Side-chain swaps in a minibinder against a YhcH/YjgK/YiaL family protein

The site on this Bacteroidota protein, a member of the YhcH/YjgK/YiaL family, posed a mixed chemical problem. Its strands and loops placed tyrosines and aliphatic side chains among lysines and acidic residues, so a 63-residue binder had to cover greasy surface while accommodating charges and backbone polar groups. All structures and binding outcomes here came from computation, not measurement.

Target sequence: MTILTVGACSDKQTDPEKWSEEELNAWFEKKEWLGGWSVQPDASVNRRTLAVLYHKNPRHWEQAFHFLKSADLKNLPLGKQELEGEHLFVSVAEYYGKQKPDALYESHKKYIDIQYVAEGEEIIGLATLDKVTVKEPYNEEKDIAFYDFEGGEYLKATPDNFFLFFPEDVHRPSITKGDSVLVKKIVVKILIE

Starting binder: MKQRIIMENGPSGLSYDVMDELVDKVRELLSKPGTTTVKVEDYTFEVKVVKSKDEVVGYVKKL

In the starting model, the binder's first strand paired with the target backbone at E94 and Y96. The following loop ran past target Y95 and K98, and the binder's helix faced target L78, K80, S91 and K189. Each variant was built on the current lead, initially this design, and compared with it.

The effect of P11→Y + R27→L on affinity was predicted to be strongly detrimental. Binder P11, in the loop, had rested against target Y95, while R27, in the helix, had hydrogen-bonded to the backbone of target L78. The variant could not be placed reliably, so its contacts were unknown. A leucine side chain cannot make that bond, and tyrosine lacks proline's rigidity, but neither swap could be blamed alone.

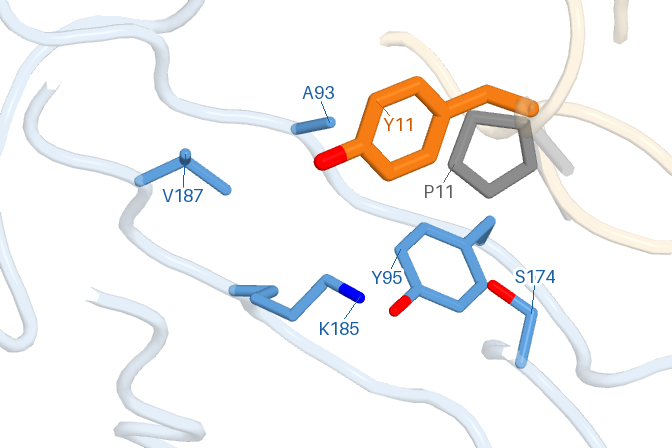
Close-up of P11→Y near target Y95 and S174, with the old side chain gray, the new one orange and target residues blue. Only one of the repeated predictions is pictured each time, with dashes for its possible hydrogen bonds; only those that persist from model to model count as bonds in the text.

The M7→V + E41→G variant was predicted to bind the target worse. On the binder's first strand, valine kept the backbone bonds to target E94 and Y96 but lost methionine's packing against Y95. Glycine at binder loop position 41 removed a salt bridge to target K142. A new contact between binder V23 and target L78 apparently did not compensate.

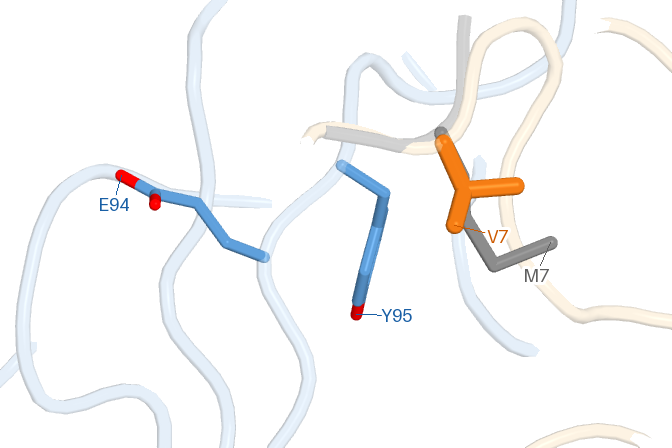
Close-up of M7→V with target E94 and Y95.

The modelled grip of the P11→Y + G13→R variant loosened sharply. The tyrosine lay against target Y95, K98 and S174 and bonded to the Y96 backbone. Binder G13 had only grazed target L104, E106 and F146, whereas arginine packed against L104 and formed a salt bridge with E136. However, binder G10 lost its backbone bond to Y96, suggesting that the added bulk had disturbed the loop.

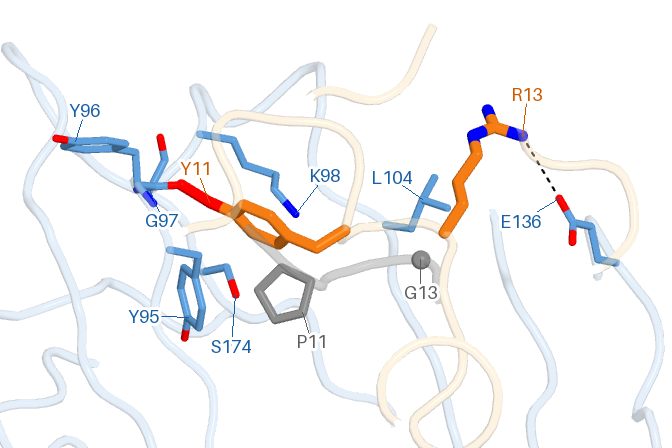
Close-up of P11→Y + G13→R with target Y95, Y96, K98, L104, E136 and S174.

Against the current lead, D17→S + V23→I was predicted to give a better binder. Both swaps lay in the helix. Serine gave up aspartate's salt bridge to target K142, hardly reaching that lysine. Isoleucine, one carbon larger than valine, turned a glancing contact with target L78 and G79 into real packing. Filling that space was the plausible gain, although the swaps were not separated. Both were carried forward.

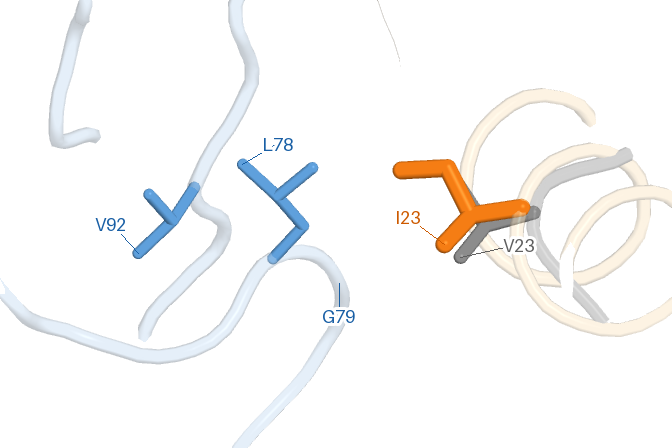
Close-up of V23→I with target L78, G79 and V92.

Under S15→E + D20→S, predicted binding was impaired. Binder S15, just before the helix, had touched target K142, and glutamate added a salt bridge to it and packing against I144. In the helix, D20 had lain against target K80 and bonded to its backbone, while serine scarcely reached it. That loss may have outweighed the new charge pair.

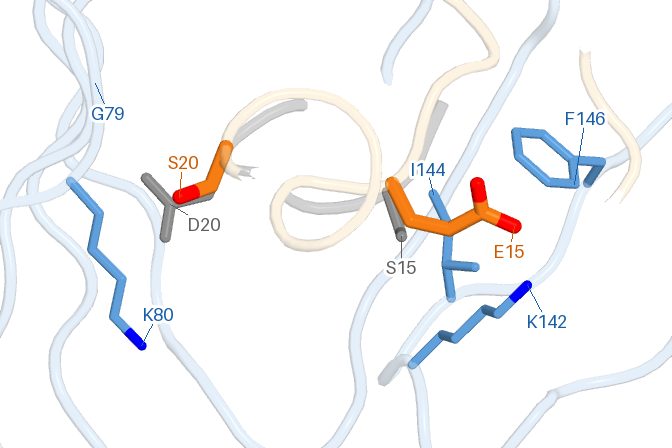
Close-up of S15→E + D20→S with target K80, K142 and I144.

For E8→L + E41→D, the computed affinity improved on the current lead. Binder E8, just past the first strand, had only brushed target Y96 and G97. Leucine settled against Y96, a natural match of aliphatic side chain and aromatic ring. The shorter acid at binder position 41 kept the salt bridge to target K142. The new packing was the likelier explanation, and the pair joined the lead.

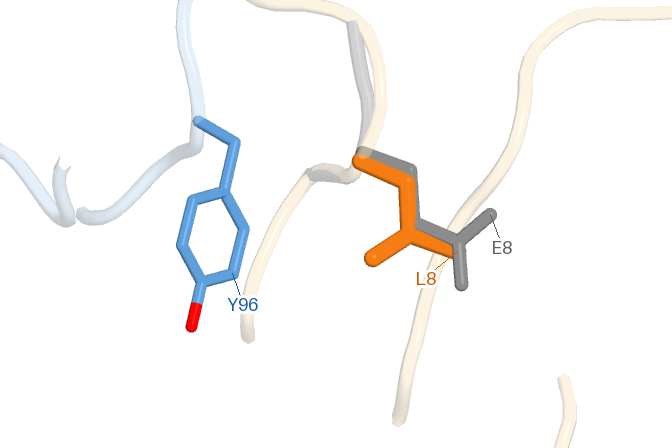
Close-up of E8→L with target Y96.

The expected effect of R4→A + G10→E + D20→E + I23→S on affinity was severely detrimental, and no dependable complex emerged. In the lead, binder R4 formed a salt bridge with target E94, G10 bonded to the Y96 backbone, D20 engaged K80, and I23 covered L78 and G79. Alanine removed the charge and serine the hydrophobic bulk, but with so many contacts altered the cause stayed open.

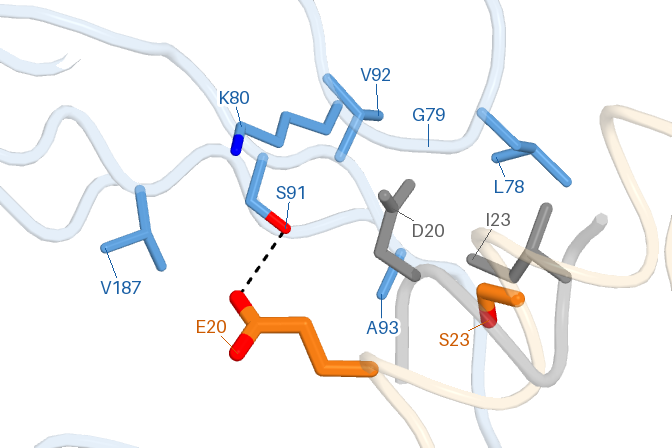
Close-up of I23→S + D20→E with target L78, G79, K80 and S91.

The P11→E + S12→A variant bound the target worse in the prediction. Binder P11 had packed against target Y95 and S174, and glutamate kept Y95 while trading S174 for a salt bridge with K185. Binder S12 had nestled against target K98 and A103, hydrogen-bonding to K98 and the L104 backbone. Alanine, lacking the hydroxyl, kept only a faint touch on K98, which probably weakened the loop's attachment.

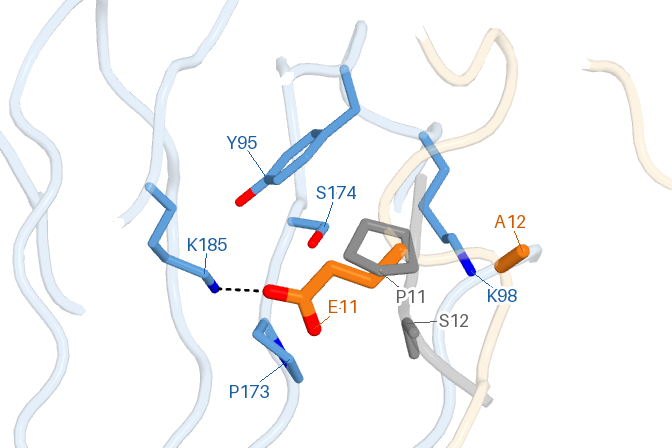
Close-up of S12→A + P11→E with target Y95, K98, S174 and K185, the old binder superposed on the new pose.

With Y16→T + Y43→K + V60→I + K62→Q, the predicted grip tightened. In the helix, binder Y16 had lain against target F89 and K189, and the smaller threonine met S91 and K189. The other swaps were on the binder's third and fourth strands, essentially off the interface, though Q62 grazed target K98. Binder V18 gained packing against target K142, and D20 exchanged its bond to the K80 backbone for one to S91 while also reaching G79. Binder I6 lost contact with target E94. Removing the large ring may have let the helix reseat, but no swap was isolated. All four were kept.

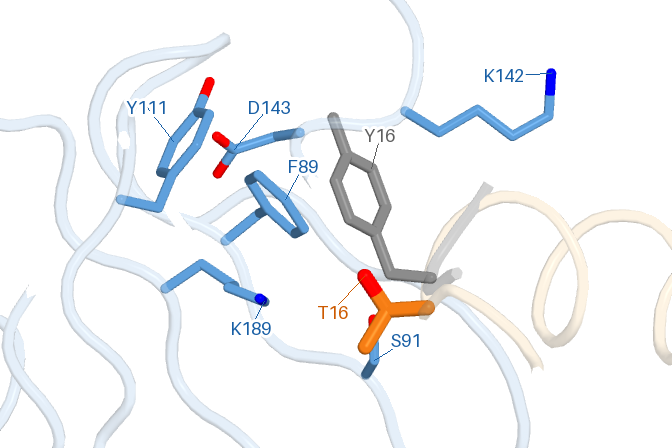
Close-up of Y16→T with target F89, S91 and K189.

Relative to the current lead, R4→L + I5→V + S17→R + I23→V was predicted to leave a much poorer binder, with no trustworthy pose. Leucine could not replace binder R4's salt bridge to target E94, and valine shortened I23, which by now packed against L78, G79 and A93. Binder I5 had only skimmed L78 and E94. Arginine at position 17, where serine had grazed target K142, risked charge repulsion. Any of these could have contributed.

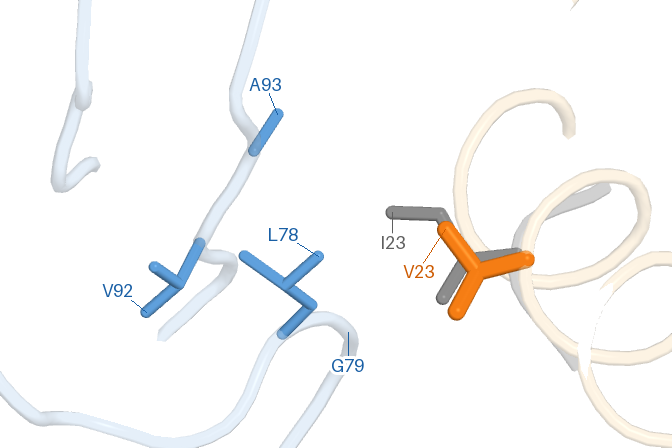
Close-up of I23→V with target L78, G79 and A93, the variant superposed on the earlier design's pose.

Modelled binding under I5→L + S15→R was badly impaired. Leucine on the binder's first strand packed more fully against target L78, and arginine reached K142 as well as the I144 that serine had touched. Yet the helix lost contacts: binder T16 with target S91, V18 with K142, and D20 with G79. A long, positive side chain beside K142 may have displaced it.

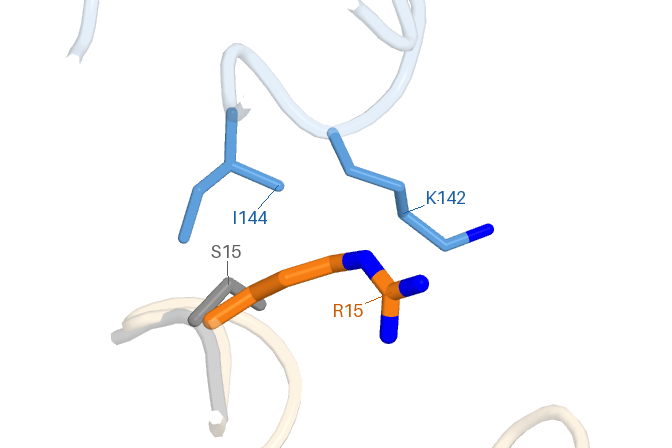
Close-up of S15→R with target K142 and I144.

For R4→A + I5→F + S15→L + D20→H, the computed affinity fell far below the current lead's. The binding mode was too uncertain to read. Alanine again removed the charge facing target E94, and histidine replaced the aspartate that fitted against G79, K80 and S91. Larger hydrophobic groups also entered positions 5, near target L78, and 15, beside I144. Both lost polar contacts and crowding were possible causes.

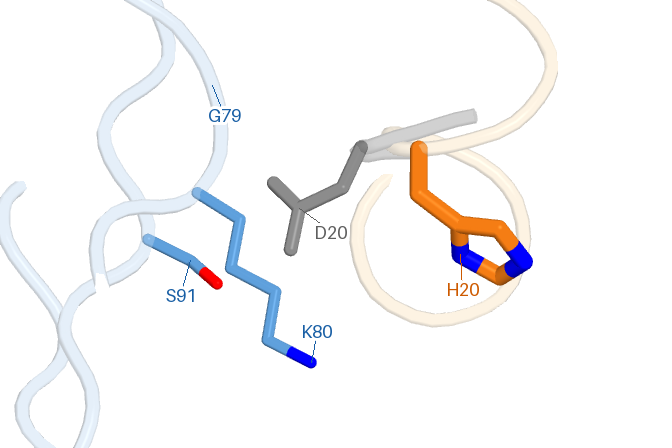
Close-up of D20→H with target G79, K80 and S91, the variant overlaid on the earlier design's pose.

The effect of G10→E + R27→W on predicted affinity was strongly detrimental, and again the binder had no reliable placement. Binder G10 had bonded to the target Y96 backbone, and glycine may allow a close approach or a loop shape that glutamate cannot. Tryptophan replaced the flexible arginine that reached the target L78 backbone. Their shares could not be separated.

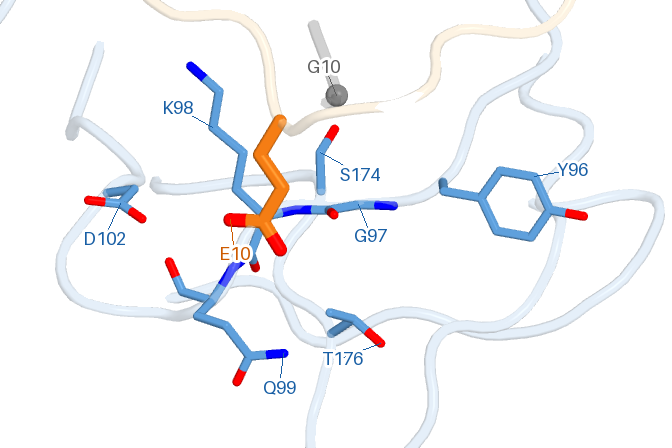
Close-up of G10→E with target Y96, G97 and K98, the variant overlaid on the earlier design's pose.

The I5→W + S12→N variant was expected to bind the target worse. Tryptophan packed against target L78, which isoleucine had only grazed. Asparagine kept serine's bonds to target K98 and L104, added one to the P173 backbone, and shifted its packing from K98 to L104 while retaining A103. Binder I6 regained target E94, but T16, D20 and I23 lost packing with S91, G79 and A93 respectively. The local gains seemed to come at the helix's expense.

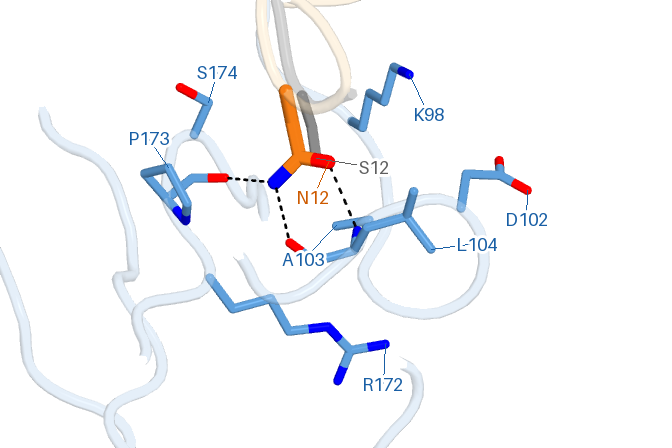
Close-up of S12→N with target K98, A103, L104 and P173.

The computed grip of the M7→L + P11→L variant loosened. Binder L7 kept the strand pairing and added packing against target Y95. L11 lay against A93 and Y95 and bonded through its backbone to S174, where proline had packed against Y95 and S174. The same helix contacts with target S91, G79 and A93 disappeared, hinting at a shift of the whole binder that the local contacts did not explain.

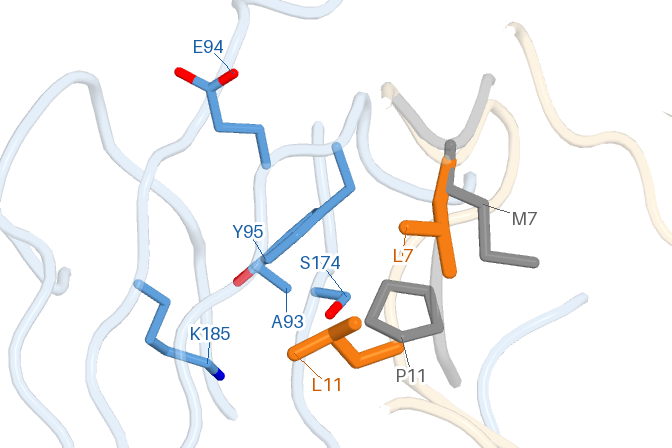
Close-up of M7→L + P11→L with target A93, Y95 and S174.

Against the current lead, I5→R + I6→K was predicted to make a far poorer binder, with no convincing pose. Binder I6 had packed against target Y96 and L182, while I5 lightly touched L78 and E94. Charged side chains probably suited these hydrophobic neighbours poorly, and losing two β-branched residues may also have weakened the pairing strand.

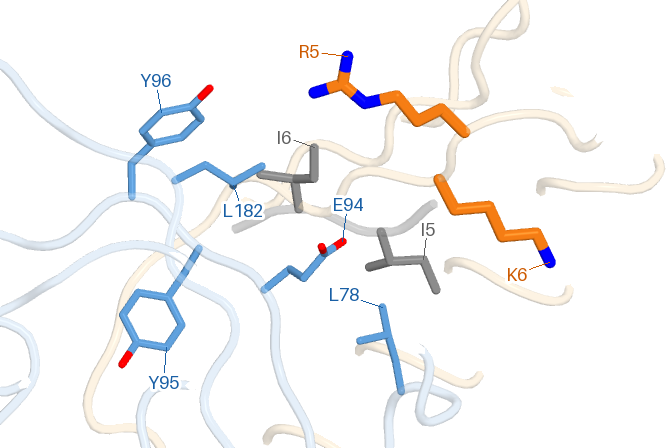
Close-up of I6→K + I5→R with target L78, E94, Y96 and L182, the variant superposed on the earlier design's pose.

The best design overall carried E8→L + Y16→T + D17→S + V23→I + E41→D + Y43→K + V60→I + K62→Q. It was predicted to bind far better than the starting design, with a confidently modelled interface.

Final binder: MKQRIIMLNGPSGLSTSVMDELIDKVRELLSKPGTTTVKVDDKTFEVKVVKSKDEVVGYIKQL

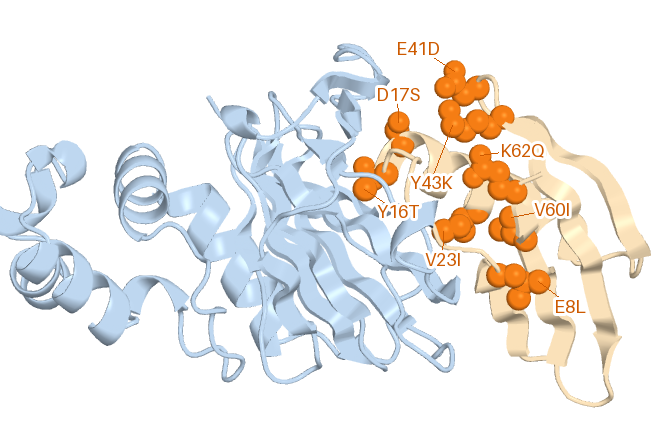
The whole final complex, with the target pale blue, the binder pale orange and side chains that differ from the start as orange spheres.

Because swaps always came in groups, the preferences at individual positions remained inferences. The predictions favored a binder whose backbone paired with target E94 and Y96 through M7 and G10, supported by a positive R4 opposite E94 and hydrophobic I6 and L8 against Y96. In the loop, they favored glycine at 10, proline at 11 against target Y95, and a small hydroxyl side chain at 12 for the L104 backbone.

Along the helix, they favored compact residues at binder positions 15 to 17, aspartate at 20 beside target K80 and S91, isoleucine at 23 over L78, G79 and A93, and arginine at 27 for the L78 backbone. Target K142 was served by V18 and an acid at 41. The models argued against enlarging the loop residues, charging the first strand's hydrophobic positions, or replacing I5 despite its light contact. New salt bridges or extra packing did not rescue variants that gave up existing backbone bonds or helix contacts.